# Editing a nanobody against a Rap1a immunity protein domain

The target was a Rap1a immunity protein domain-containing protein from Rhodobacterales, possibly a single domain of it. Its site combined helical surface with neighboring loops.

Target sequence: MIRFLRISLLCGLLGYATAPFAQQISGNELLETCTSDNQVLAGFCVGYIIGYSEGAPWGVALAADNMPAETGTPDVNTLVGKVTGSCVPADASNDQLRDVVIKYMQENPASRHESARALIWRAYAAAFPCG

Starting nanobody sequence: EVQLVESGGGVVQPGGSLRLSCAASGFTYDDFGSYWYRQAAGIERELIARIDPAGTISYVDSVKGRFTISRDNSENTMYLQMNSLRAEDTGLYYCAKRLTLGAGFFDIIWGQGTLVTVSS

A model of the two together, with the target as the first chain:
Amino acid sequence: MIRFLRISLLCGLLGYATAPFAQQISGNELLETCTSDNQVLAGFCVGYIIGYSEGAPWGVALAADNMPAETGTPDVNTLVGKVTGSCVPADASNDQLRDVVIKYMQENPASRHESARALIWRAYAAAFPCG
Amino acid sequence: EVQLVESGGGVVQPGGSLRLSCAASGFTYDDFGSYWYRQAAGIERELIARIDPAGTISYVDSVKGRFTISRDNSENTMYLQMNSLRAEDTGLYYCAKRLTLGAGFFDIIWGQGTLVTVSS
Repeated sequence: MIRFLRISLLCGLLGYATAPFAQQISGNELLETCTSDNQVLAGFCVGYIIGYSEGAPWGVALAADNMPAETGTPDVNTLVGKVTGSCVPADASNDQLRDVVIKYMQENPASRHESARALIWRAYAAAFPCG
Repeated sequence: EVQLVESGGGVVQPGGSLRLSCAASGFTYDDFGSYWYRQAAGIERELIARIDPAGTISYVDSVKGRFTISRDNSENTMYLQMNSLRAEDTGLYYCAKRLTLGAGFFDIIWGQGTLVTVSS
């Protein structure tokens, strides 16, 4: 009886030690992947930045498209620029976008503990202002 | 090139029916909804029916119960079944899609329109 209780308590403590929170990555973690000699980590860097670069404008556009319009058709492209704070050129390459993000993180060490997505957002706002 | 081509417009008596078709081509991803708009003379285009990627359908009040939007994804074709047509339904009918056209560009693409005339 007592031996089974002790085993159950140990299993329960191990279960609670693995809290099921979604993982976020920091700017420090992203920059480490971006500057790594390991090709898997370098691939993660590029994939994360491209995922943000496609996903954030699309999320704004989708939200705007699904909200009730009170008058006319919404100007989604202007709204994307206003909400994201950046106007990325249509012909900007993925390598250019990666380089913009790396440079920003290297030049801003004081904020690298913040989320990688927030740093990418700031990097694009600094590099590609909407006028 | 993205193309939307409407067909099925014509002249019909009040109370009659028409079925509009919209054939779409030249796009890879359908990330947004598809739409029917209409434009009466001297008035801005108005949205009348929407079907989103999840299949959720909405109508403006003036066509609810009379019009039915549907989609055949295997043929990239959208339909508008219009029943119990009224004189006020007369106008140019457009299909439209919002598409990703490039990095960060999400424009509505319009068909040329098909004319519906409801008169006795």

Residues are numbered sequentially along each chain, not by an antibody scheme. The site included the helical target residues P57, W58, A61, L62, D65, N66, V76 and N77, with loops around A69 and A90. All structures and binding outcomes here were computed, not measured.

Each trial was compared with the baseline, the best design up to that point.

## Trial 1: D31G and F106V

With D31G and F106V, the binder was expected to bind less tightly. Binder D31, in CDR1, had rested against target W58, while F106, in CDR3, had covered target P57, W58, A61, V76 and V80. The variant could not be placed reliably, and the effects of shrinking the two side chains could not be separated.

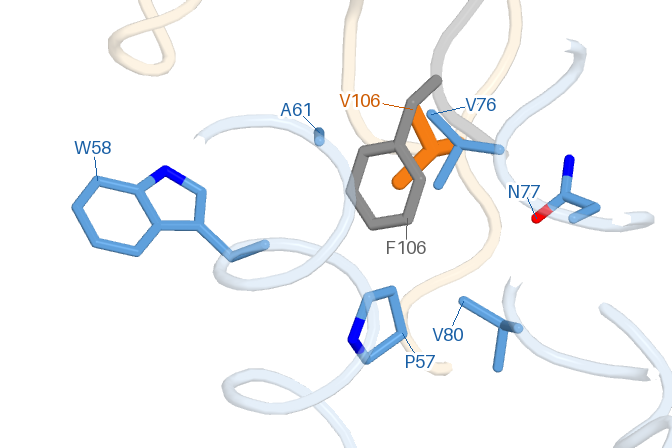
F106V beside target P57, W58, A61 and V76, with the old side chain gray, the new one orange and target residues blue. These views use one predicted model apiece and draw its polar contacts as dashes; some don't hold up in repeat predictions, and the text doesn't count them.

## Trial 2: R98N

Relative to the baseline, R98N made the nanobody a far poorer predicted binder. In CDR3, R98 had formed a salt bridge with target D65 and touched V76. No dependable pose emerged, but the shorter, neutral asparagine presumably could not replace that charge pairing.

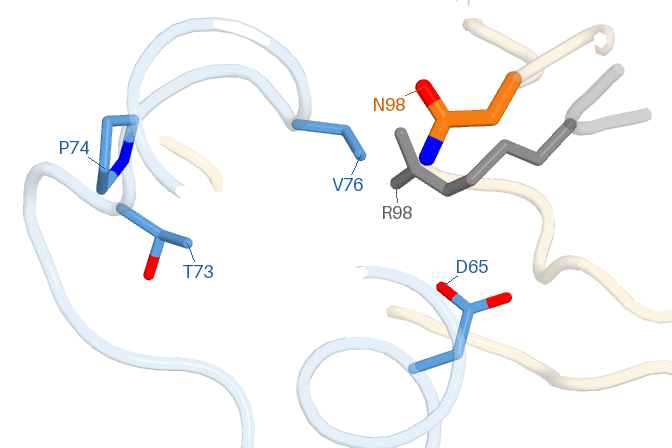
R98N with target D65, T73, P74 and V76.

## Trial 3: D52S

With D52S in place, the binder was predicted to outbind the baseline. The CDR2 aspartate had only grazed target N66, whereas serine hydrogen-bonded to it. Removing a negative charge near target D65 may also have helped. D52S was carried forward.

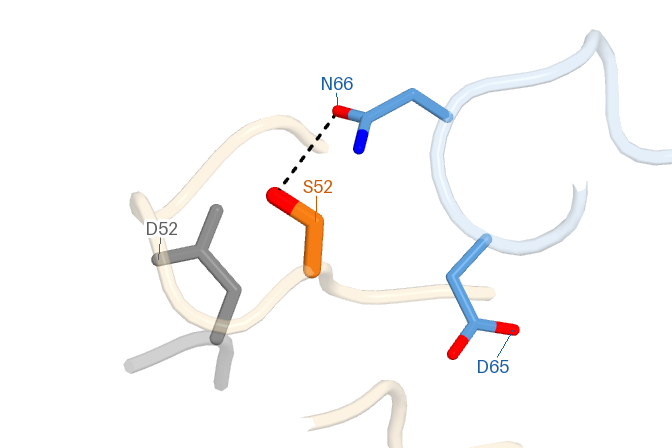
D52S with target D65 and N66.

## Trial 4: G33N

For the G33N variant, the computed affinity declined. Asparagine kept this CDR1 position's backbone hydrogen bond to target D65 and added bonds to D65 and N66. However, binder Y35 and L47 lost their packing against target T73 and G72, respectively, suggesting that making room for a side chain disturbed other contacts.

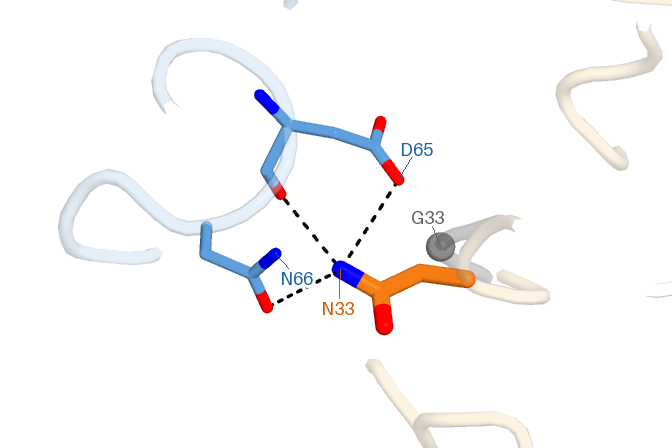
G33N with target D65 and N66.

## Trial 5: T56V and Y59I

With T56V and Y59I, binding was expected to weaken. Before and after, these CDR2 positions only skimmed the target, 56 at N66 and 59 at A69 and E70. The contacts did not explain the decline.

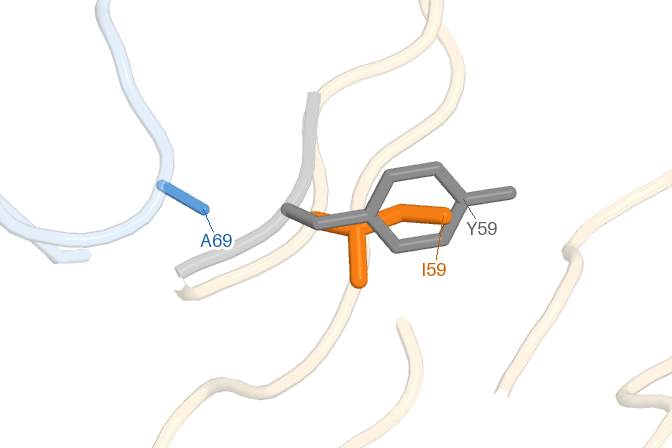
Y59I with target A69.

## Trial 6: F106I

F106I made the nanobody a poorer predicted binder than the baseline. Isoleucine still touched target P57, A61 and V76 and kept the backbone hydrogen bond to N77, although binder I108 lost contact with target T73. A branched side chain may have filled this hydrophobic patch less well than a flat ring.

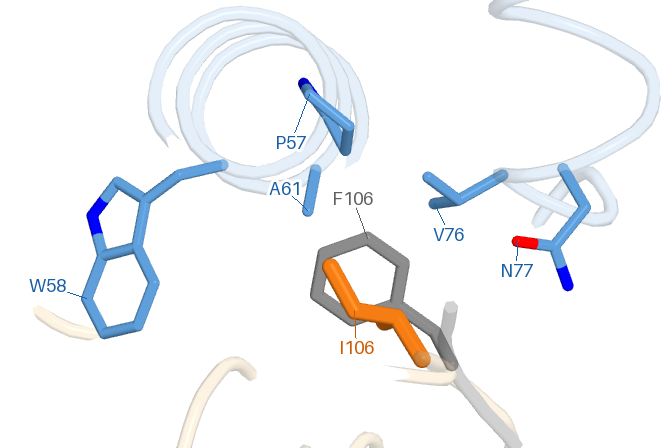
F106I with target P57, A61, V76 and N77.

## Trial 7: A103R

With A103R in place, the modelled binder outperformed the baseline. The CDR3 alanine had scarcely reached target A90. Arginine lay against target E54 and L97 and hydrogen-bonded to N94 and the backbones of A90 and A92. Its length and hydrogen-bond donors apparently engaged surface that alanine could not. A103R was kept.

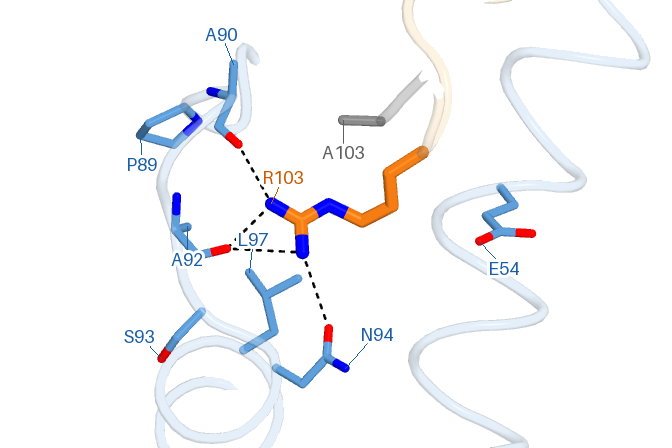
A103R with target E54, A90, A92, N94 and L97.

## Trial 8: F105H

For the F105H variant, the predicted affinity improved. Histidine preserved this CDR3 position's contact with target A90 and added a hydrogen bond to the backbone of V88, which phenylalanine's ring cannot make. That bond may have outweighed losses elsewhere, including the one from binder R103 to the target A90 backbone. F105H joined the baseline.

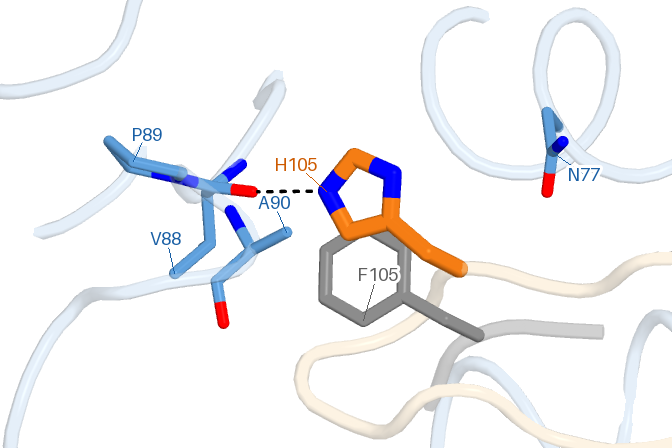
F105H with target N77, V88, P89 and A90.

## Trial 9: S58T and F106L

With S58T and F106L, the binder was expected to bind far less tightly. Binder S58, in CDR2, had fitted against target P68 and A69, bonding to the latter's backbone, while F106 had occupied the hydrophobic patch. The variant's placement was uncertain, and this trial alone could not apportion the loss.

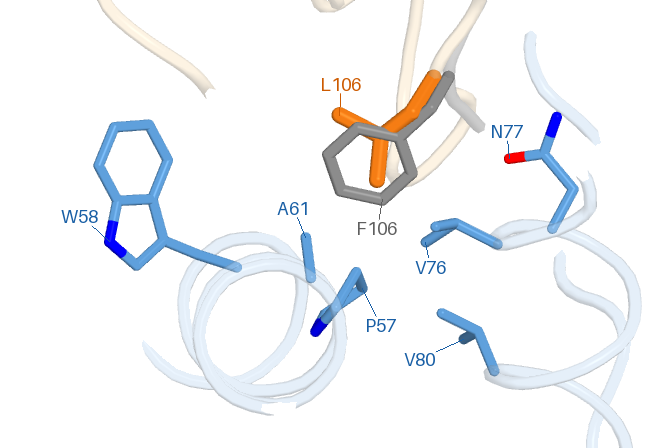
F106L with target P57, W58, A61 and V76.

## Trial 10: D31Q

Relative to the baseline, D31Q gave a roughly equivalent predicted binder. Aspartate had touched target W58, whereas glutamine found no lasting partner, and binder S58 lost its loop packing. New contacts, including binder T100 against target W58, may have compensated. The edit was not kept.

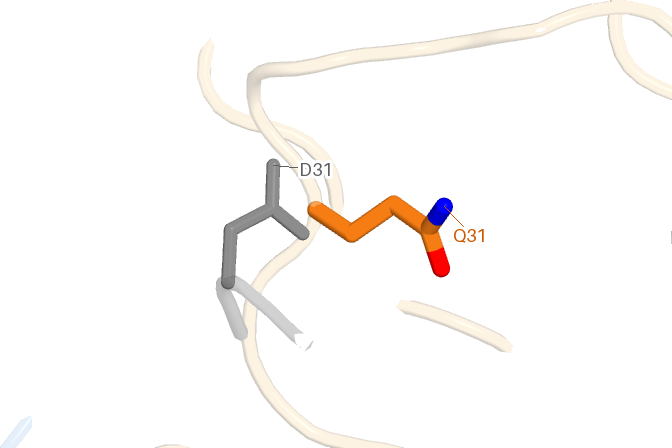
D31Q, with the old binder laid onto the new pose and no target residue near enough to draw.

## Trial 11: F32L and Y35F

With F32L and Y35F in CDR1, the binder was predicted to outbind the baseline. Leucine retained the contacts with target W58 and A61. Binder F35 stayed against target D65 and T73 but, lacking a hydroxyl, gave up its hydrogen bond to D65.

Hydrogen bonds appeared elsewhere, from binder D31, R50 and S52 to target W58, the A64 backbone and N66, respectively. The smaller side chains may have let their neighbors settle, though neither edit could be credited alone. Both were carried forward.

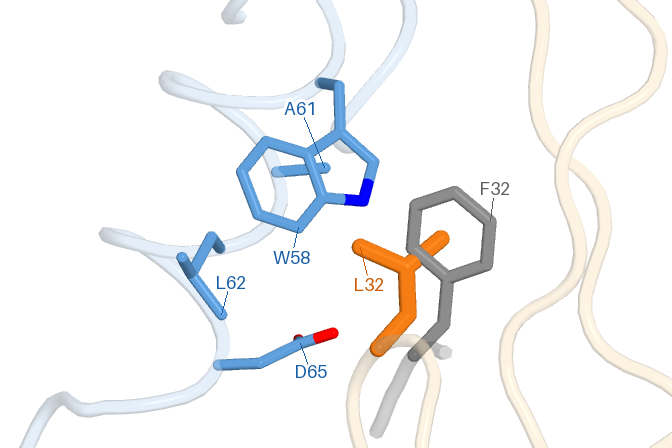
F32L with target W58, A61, L62 and D65.

## Trial 12: F106L

For F106L alone, the computed affinity declined sharply. Like phenylalanine, leucine touched target P57, W58, A61 and V76 and bonded through its backbone to N77. The contacts did not explain so large a loss, which may have reflected the fit of the ring itself.

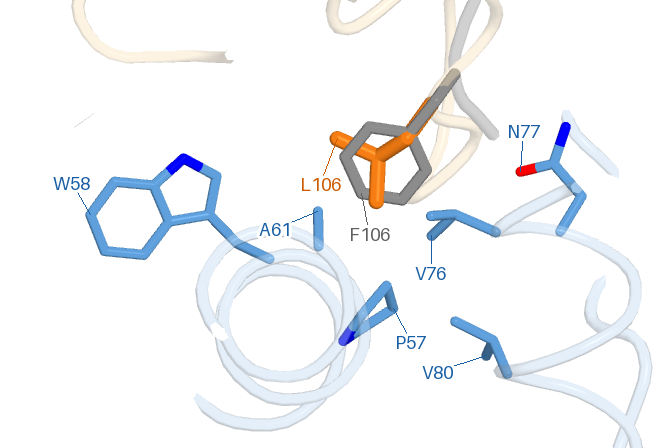
F106L with target P57, W58, A61, V76 and N77.

## Trial 13: F106T

With F106T, the binder was expected to bind less tightly. Threonine kept the backbone bond to target N77 and added another hydrogen bond to it, but lost the packing against P57, W58, A61 and V76. The polar contact apparently could not repay the loss of the ring.

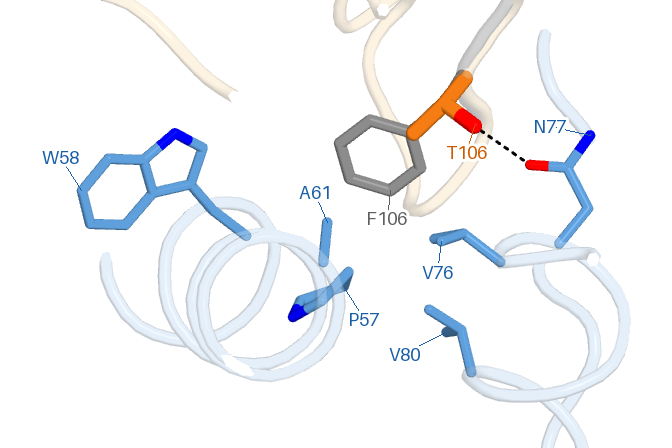
F106T with target P57, W58, A61, V76 and N77.

## Trial 14: S52Y

Relative to the baseline, S52Y made the nanobody a poorer predicted binder. Tyrosine exchanged serine's hydrogen bond to target N66 for packing against L62 and N66, while binder P53 lost contact with target L62. A small polar residue seemed to suit this position better.

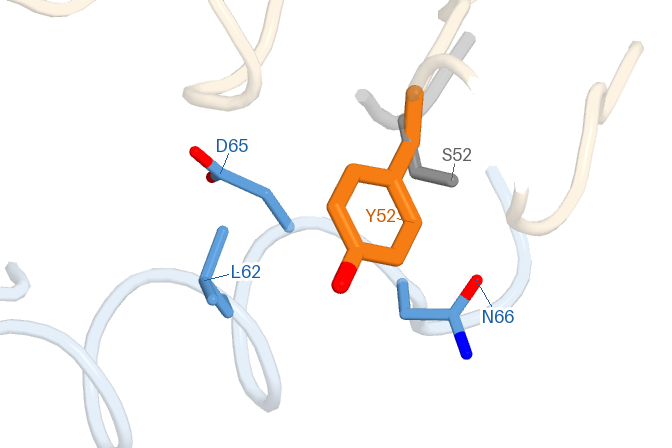
S52Y with target L62, D65 and N66.

## Trial 15: S52Y and G104V

With S52Y and G104V in place, the modelled binder fell far short of the baseline. Tyrosine now lay against target D65 and N66 and bonded to their backbones. In CDR3, valine pressed on target P57, which glycine had only brushed. Binder F35, S58 and R103 each lost some packing. The drop exceeded that for S52Y alone, suggesting that valine crowded the interface or restricted the loop.

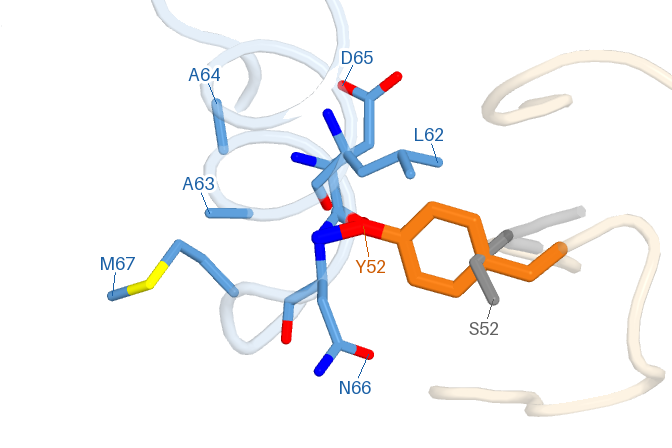
S52Y with target residues L62 through M67.

## Trial 16: L32D and S52Y

For the variant with L32D and S52Y, the predicted affinity declined steeply. Aspartate kept leucine's contact with target W58 but lost A61, while tyrosine touched target L62 and bonded to D65 rather than N66. The pose shifted, and binder D31 and G33 lost their hydrogen bonds to the target. Placing a charge on hydrophobic surface probably compounded the cost of tyrosine.

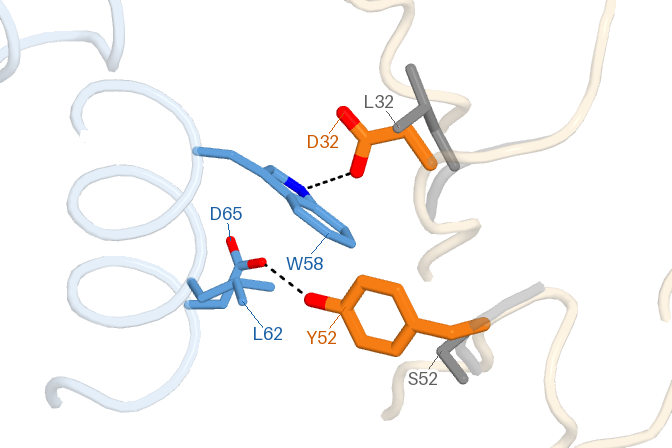
S52Y and L32D with target W58, L62 and D65, the old binder laid onto the new pose.

## Trial 17: R50I and P53L

With R50I and P53L in CDR2, the binder was expected to bind more tightly. Arginine had touched target D65 and bonded to the backbones of A64, M67 and G72, whereas isoleucine simply rested on A69. Leucine kept proline's contact with target L62 and also reached W58.

Binder L32, V60 and F106 gained packing against target L62, E70 and V80, respectively. Broader packing may have outweighed the lost hydrogen bonds, but neither edit was tested alone. Both were kept.

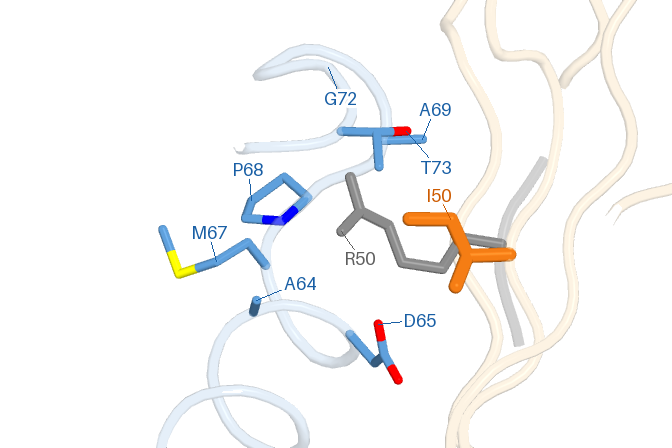
R50I with target A64, D65, M67, A69 and G72.

## The final design and what the target favors

The best design combined F32L, Y35F, R50I, D52S, P53L, A103R and F105H. It was predicted to bind far better than the start, with a confidently modelled interface.

Final sequence: EVQLVESGGGVVQPGGSLRLSCAASGFTYDDLGSFWYRQAAGIERELIAIISLAGTISYVDSVKGRFTISRDNSENTMYLQMNSLRAEDTGLYYCAKRLTLGRGHFDIIWGQGTLVTVSS

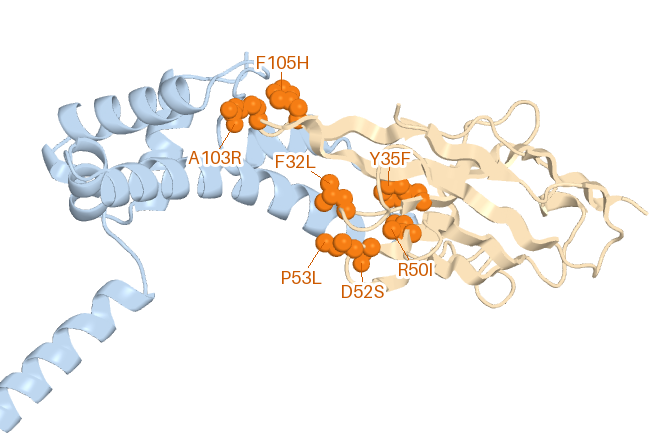
The final complex, with the target pale blue, the binder pale orange and side chains that differ from the start as orange spheres.

The predictions favored hydrophobic cover for target P57, W58, A61, L62, V76 and V80, supplied by phenylalanine at binder position 106 and leucines at 32 and 53. Around target D65 and N66, they favored arginine at binder 98 for the salt bridge, glycine at 33 and a small polar serine at 52. Along target V88 to N94, they favored side chains able to bond to the backbone, namely binder R103 and H105. Nonpolar F35 and I50 also suited the binder, although they, like both leucines, were favored only within paired edits.

The predictions argued against replacing the binder's F106 ring, even with another hydrophobic residue, and against losing R98 or adding bulk at 33 or 52. Aspartate at 32 and valine at 104 also looked costly, at least alongside S52Y. Extra hydrogen bonds were no guarantee of tighter predicted binding, especially where existing packing was lost.